# Tuning a minibinder against an HTH cro/C1-type protein

The target is an HTH cro/C1-type domain-containing protein from Gammaproteobacteria.

Target sequence: MSTTLEARGALIENIRQELAAGRLPIGDAVRRLRTEVTGLHQSQFARMCRISLRTLIHIEHGDGNPTLKSLNAVFKPFGMQMGVVSVPKVSRARSLLNDLERLEKSPPGPAAN

Starting binder: GEEEERQENLAFFARFEAQVRDWLREAEDLKAAGANNGFPHDKYIRMLRYMIRLAQGPKRRNQ

Computed backbone of the complex, before any changes:
């Protein structure tokens, strides 16, 4: 039986990995960290992070244009900060496949003359 | 009112701080026992200490 500590650590690491892979929207990650790790309500979490409740609500819903500062404030309690990662090669390959599918679906028209 | 809201916030953060201190004690005990199975105790402990500092906030410092 895993301890509460190990379960909590694994949860945080899983969220970090999903974020780095681009599989988890930032807002969903923040909501999961808040509810599953801290158990804090939105107003409590916002106060702890020293951001407005409205800002936190927008972050969690993926609305608006949150500042980098506000995003860092909500991730720092979990040992995370905003950073830059490379675009995954799978996404690039998928884009190229989409382009090829478009060309196949729209064969060149015959010469008018 | 403002005083009721202030008292609720103080009680809330005190309870949250106490919970995080329990988590910190658990992590420190497991680290001392050496039973970590690759768990990053130092990183986790630093995270918990940061949460405690956040829970203590300016309101607690101004008591």
């Amino acid at each position: 039986m895993s301890t509460t500590l190990e379960a909590r650590g694994a949860l945080i690491e899983n969220i970090r990995q999903e974020l780095a892979a681009g599989r988890l929207p930032i807002g969903d990650a923040v909501r999961r960290l808040r509810t599953e790790v801290t158990g804090l309500h939105q107003s409590q979490f916002a106060r702890m992070c020293r951001i407005s409740l409205r800002t936190l609500i927008h972050i969690e819903h993926g609305d608006g244009n949150p500042t980098l500062k506000s995003l860092n404030a909500v991730f720092k309690p979990f040992g995370m900060q905003m950073g830059v990662v490379s675009v995954p090669k799978v996404s690039r390959a998928r884009s190229l496949l989409n382009d090829l599918e478009r060309l196949e679906k729209s064969p060149p028209g015959p010469a008018a003359n | 009112g403002e005083e009721e809201e202030r008292q609720e916030n103080l009680a809330f953060f005190a309870r949250f701080e106490a919970q995080v201190r329990d988590w910190l004690r658990e992590a420190e005990d497991l680290k001392a026992a050496g039973a970590n199975n690759g768990f990053p105790h130092d990183k986790y402990i630093r995270m918990l200490r940061y949460m405690i500092r956040l829970a203590q906030g300016p309101k607690r410092r101004n008591q």

All structures and binding effects described here, however plausible, are predictions and have not been measured.

## The first helix and the target's L5, L40 and R47

Binder E26, on the first helix, rests against target L5 and hydrogen-bonds to its backbone. What does E26V, with its short nonpolar side chain, do?

Result: By the model, the mutant is about as likely to bind as the start, which remains the current lead. V26 makes no lasting contact, suggesting that the glutamate's interactions add little.

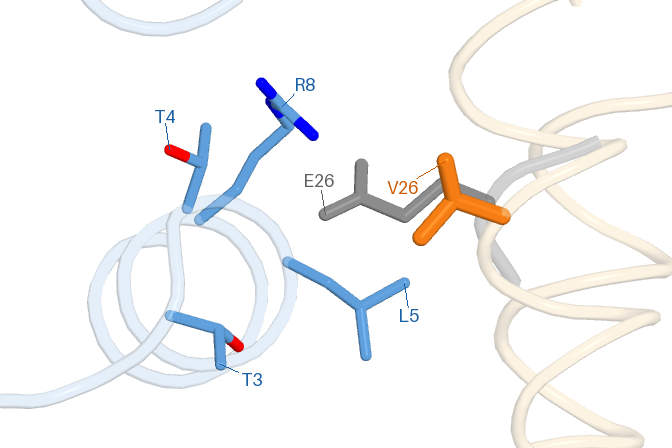
E26V near target T3, T4, L5 and R8, with the old side chain gray, the new one orange and target residues blue. These views use one predicted model apiece and draw its polar contacts as dashes; the text follows the consensus of the predictions, so the two can differ.

Can the polar ring of E26H stand in for that glutamate beside target L5?

Result: The predicted chance of binding hardly moves. The mutant's placement is uncertain, so the histidine's contacts are unknown.

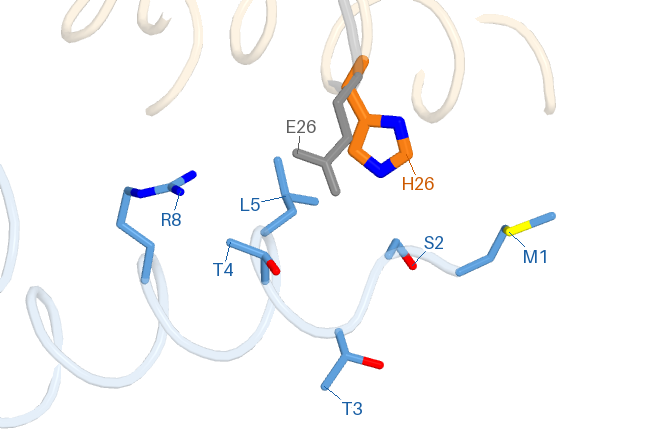
E26H beside target residues M1 to L5 and R8.

Binder F16, also on the first helix, nestles against target T38, L40 and M48. What happens when F16Y adds a hydroxyl to its ring?

Result: The model finds this mutant less likely to bind and gives it no reliable pose. One possible reason is the cost of burying a hydroxyl in a largely nonpolar patch.

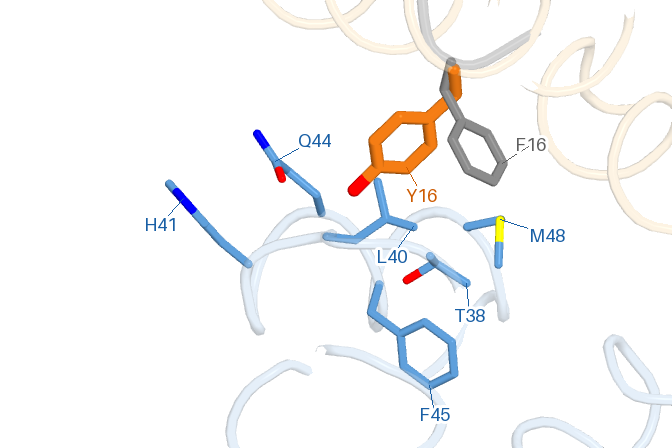
F16Y laid onto the earlier design's pose, among target T38, L40, H41, Q44, F45 and M48.

Binder K59, on the second helix, has no regular partner on the target. Does reversing its charge with K59E matter?

Result: Binding is about equally likely in the model. E59 forms a salt bridge with target R47, but the pairing may only repay the cost of drawing both charges away from water.

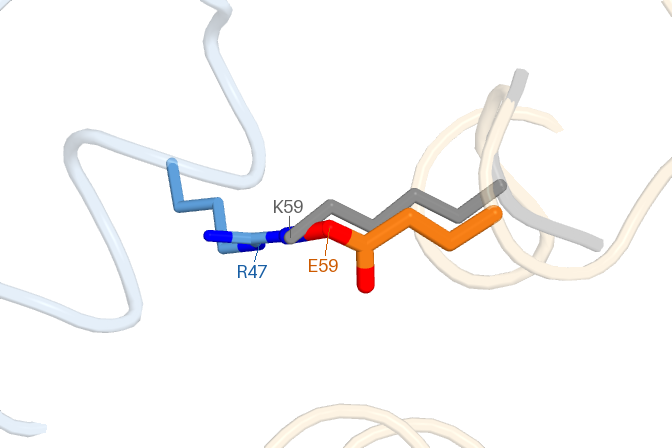
K59E with target R47.

How does E26N fare, putting a shorter, neutral amide where the binder's glutamate meets target L5?

Result: The model sees no real difference. N26 only grazes target L5. With three dissimilar replacements tolerated, this position appears to carry little weight.

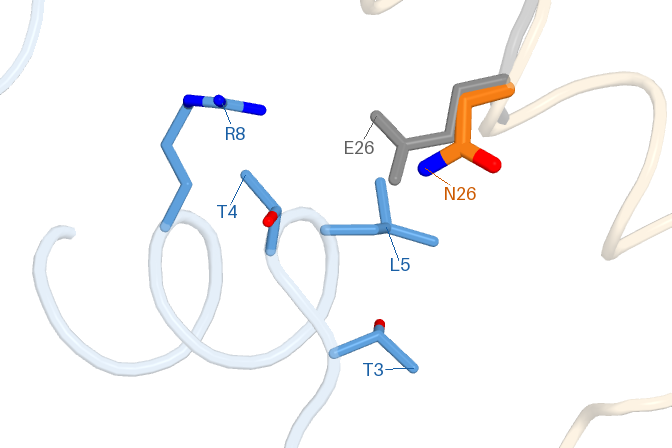
E26N near target T3, T4, L5 and R8.

Next door, binder A27 just brushes target L5. What follows when A27L enlarges it?

Result: Binding becomes less likely, according to the model. No dependable pose emerges, so crowding by the leucine is only a guess.

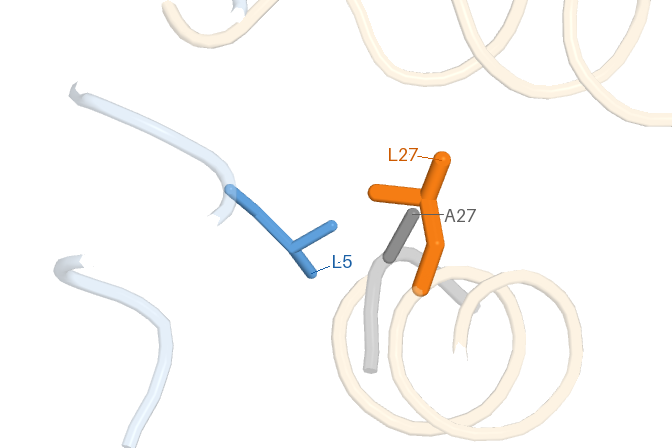
A27L beside target L5.

Binder Y44 reaches from the second helix to lie against target L5 and hydrogen-bond to target R8. How does Y44L, still hydrophobic but without ring or hydroxyl, compare?

Result: The modelled likelihood of binding holds level, and the start is still the current lead. Leucine's side chain cannot make that hydrogen bond, but the complex is too uncertain to show whether anything compensates.

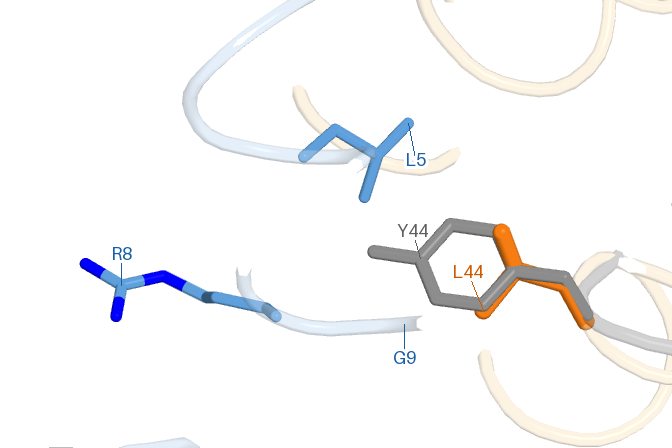
Y44L with target L5, R8 and G9.

## The surface around target Q44, R47 and M48

Binder F12, on the first helix, leans on target L40 and Q44. What comes of shrinking it with F12V?

Result: This mutant is far more likely to bind, by the model, and becomes the current lead. V12 keeps only the contact with target Q44, while binder R61 now meets target R50. Removing the bulky ring may let both helices settle better against the target.

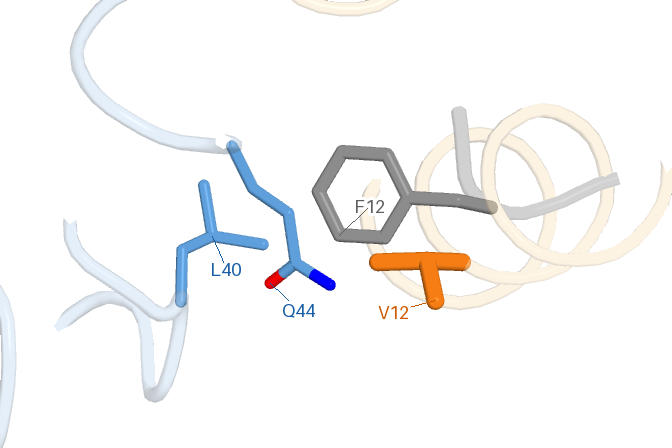
F12V next to target L40 and Q44.

Binder P58, late in the second helix, sits against target R47. What if P58D offers that arginine a negative charge?

Result: The model rates binding less likely than for the current lead. D58 keeps the contact and adds a salt bridge to target R47, so the contacts do not explain the decline. Aspartate's low helix propensity could play a part.

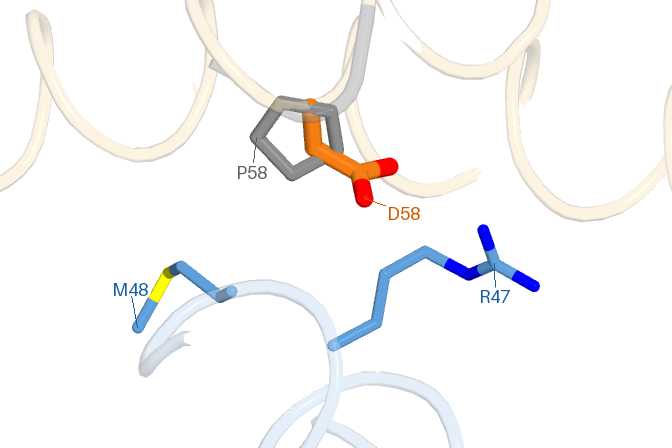
P58D near target R47 and M48.

Binder L54, on the same helix, lies against target M48 and P77. How does the interface respond to a charge there, in L54E?

Result: The predicted likelihood of binding drops sharply, and the model cannot place the binder with confidence. These nonpolar neighbours probably offer a carboxylate nothing to replace the water it sheds.

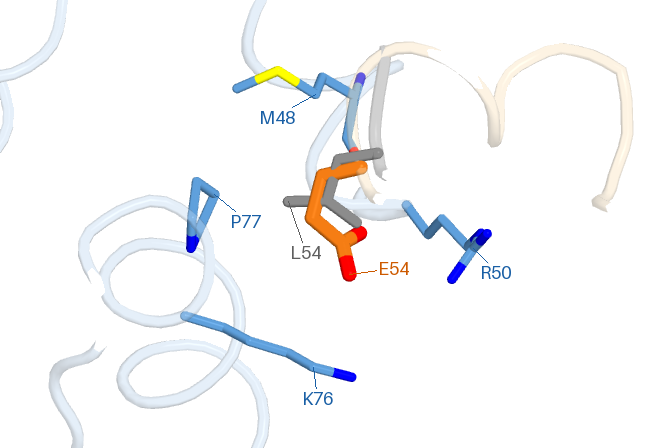
L54E among target M48, R50, K76 and P77.

Near the binder's C terminus, N62 makes no consistent contact with the target. Does the hydrophobic swap N62L make a difference?

Result: By the model, binding is more likely, so N62L joins F12V in the current lead. L62 only skims target R47, which hardly accounts for the gain. Leucine's preference for helices may help steady this end of the binder.

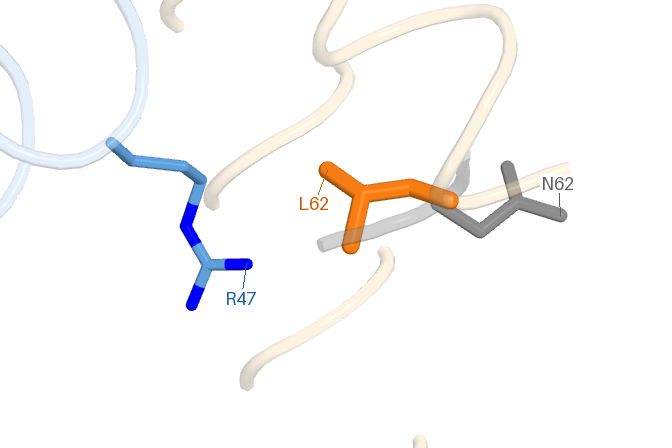
N62L with target R47.

## Along the second helix and the connecting loop

Binder M47 fits against target I12 and F78. What is the effect of M47Q, similar in length but polar?

Result: The mutant is predicted to be less likely to bind. Q47 touches target F78 and G79 but leaves I12. Binder W23 gains a hydrogen bond to the backbone of target T3, and binder F39 loses target G9. An amide seems a poor substitute for methionine on this greasy surface.

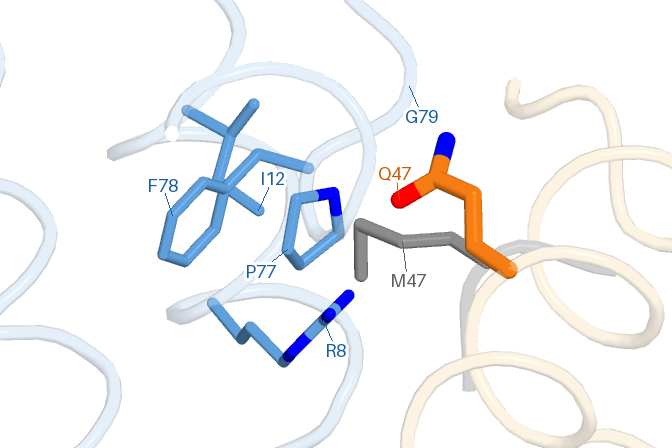
M47Q among target R8, I12, P77, F78 and G79.

Its neighbour in the binder, L48, has no steady hold on the target. What does the longer, aromatic side chain of L48Y change?

Result: The model judges binding more likely, and the current lead takes on L48Y. Y48 lies against target L5 and R8 and hydrogen-bonds to the arginine, while binder E26 picks up target T4. Tyrosine plausibly spans a gap that leucine cannot.

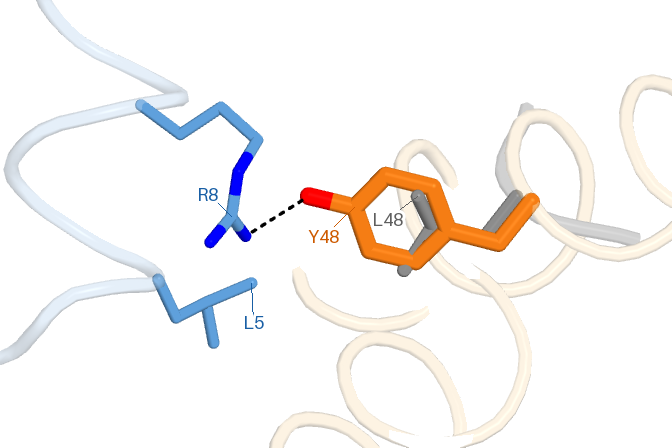
L48Y beside target L5 and R8.

In the current lead, binder P58 contacts target R47 and M48, and binder L62 also rests on R47. How does P58F/L62D, introducing a ring and an acid, perform?

Result: Together they make binding less likely in the model. F58 retains only target R47, which D62 scarcely reaches. Binder R61 loses its hydrogen bond to that residue's backbone, though binder F13 gains target M48. The helix end may sit more loosely, but either mutation could be responsible.

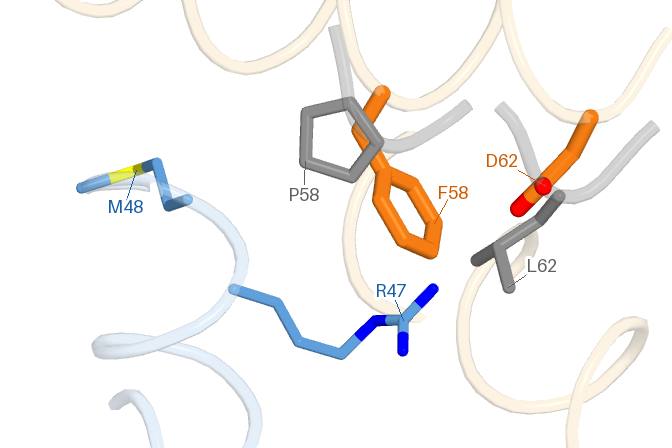
P58F/L62D near target R47 and M48.

Binder M47 now touches target F78, and binder M51 covers target P77 and F78. What happens when M47E/M51W adds charge and bulk?

Result: The model makes this mutant far less likely to bind. E47 has only glancing contact with target P77, F78 and G79. W51 spreads over target V37, T38, P77 and F78 and hydrogen-bonds to the P77 backbone. Binder E26 gains a salt bridge to target R8, but binder W23 and Y48 lose their packing on target V37 and R8, respectively. A polarity penalty at position 47 would agree with M47Q, and the tryptophan may displace its neighbours, but the two effects cannot be separated.

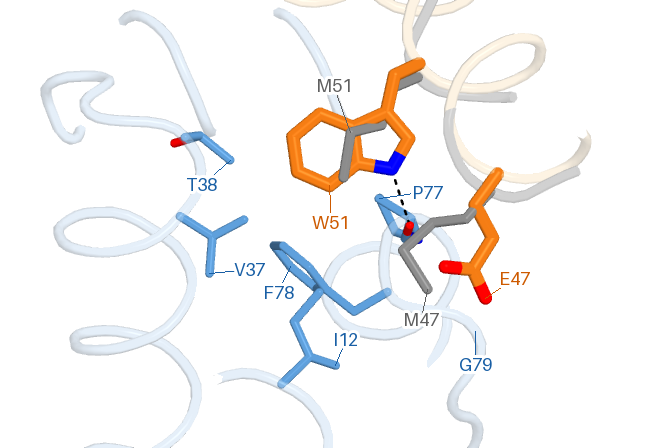
M47E/M51W among target I12, V37, T38, P77, F78 and G79.

Binder N37, in the loop, has no stable target contact, whereas binder P58 meets target R47 and M48. What does N37P/P58A do by adding one proline and removing another?

Result: Binding is more likely by the model, and both mutations enter the current lead. P37 stays off the target and A58 only brushes target M48, but binder F13 gains M48 and binder N36 gains target E6. Proline might stiffen the loop and alanine might regularize the helix, though neither is tested alone.

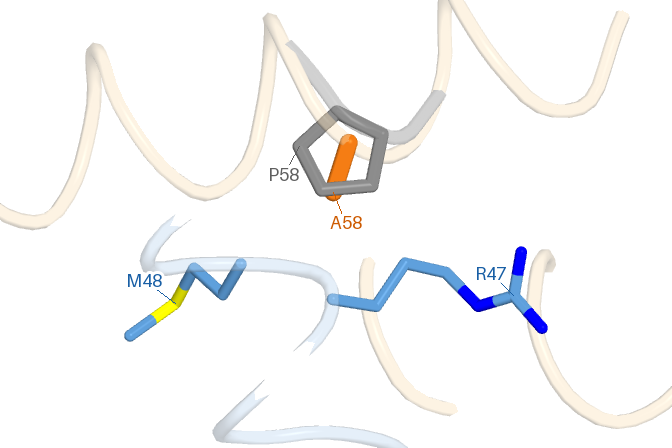
P58A with target R47 and M48.

## The first helix beside target Q44

Binder V12 rests on target Q44. With the other mutations in place, how does restoring the original ring through V12F turn out?

Result: The reversal leaves the binder less likely to bind, by the model. F12 still touches target Q44. At target R8, binder E26 gains a salt bridge while binder Y48 loses its packing. These distant changes suggest that the ring shifts the whole binder.

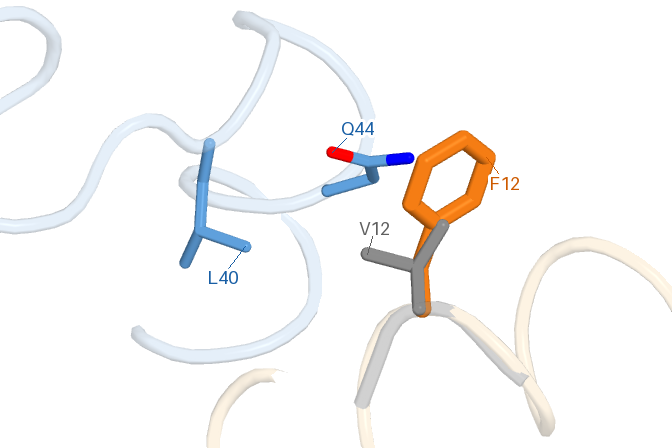
V12F next to target L40 and Q44.

One turn earlier, binder N9 lightly contacts target Q44 and R47. What does the longer reach of N9Y bring?

Result: The predicted chance of binding is essentially unchanged, so the current lead keeps N9. Y9 lies across target S43, Q44 and R47 and hydrogen-bonds to S43, but these added contacts apparently bring no net benefit.

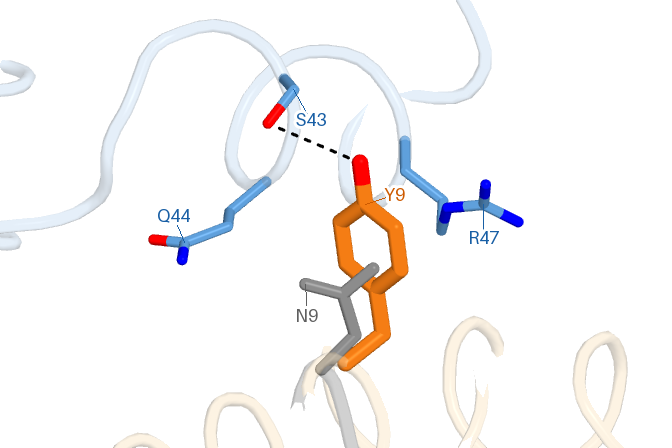
N9Y with target S43, Q44 and R47.

## The interface as a whole

The best design carries F12V/N37P/L48Y/P58A/N62L. By the model, it is far more likely to bind than the start, and its interface is predicted with confidence.

Final binder: GEEEERQENLAVFARFEAQVRDWLREAEDLKAAGANPGFPHDKYIRMYRYMIRLAQGAKRRLQ

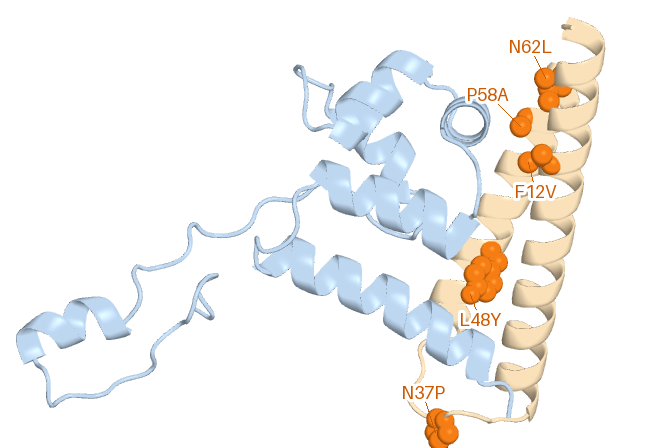
The final complex, with the target pale blue, the binder pale orange and side chains that differ from the start as orange spheres.

The predictions favor a nonpolar core: binder F16 against target T38, L40 and M48, binder M47 and M51 around target F78, and binder L54 against target M48 and P77. They also favor a compact valine at binder position 12, a tyrosine at 48 that reaches target L5 and R8, and a leucine at 62 beside target R47. Proline at 37 and alanine at 58 are supported only as a pair.

They argue against added polarity at binder positions 16, 47 and 54, and against extra bulk at 12 and 27. Position 26 tolerates varied side chains, at least in the starting design, and new salt bridges to target R47 bring no predicted gain. In the model, this target appears to reward well-fitted hydrophobic surfaces more than added contacts alone.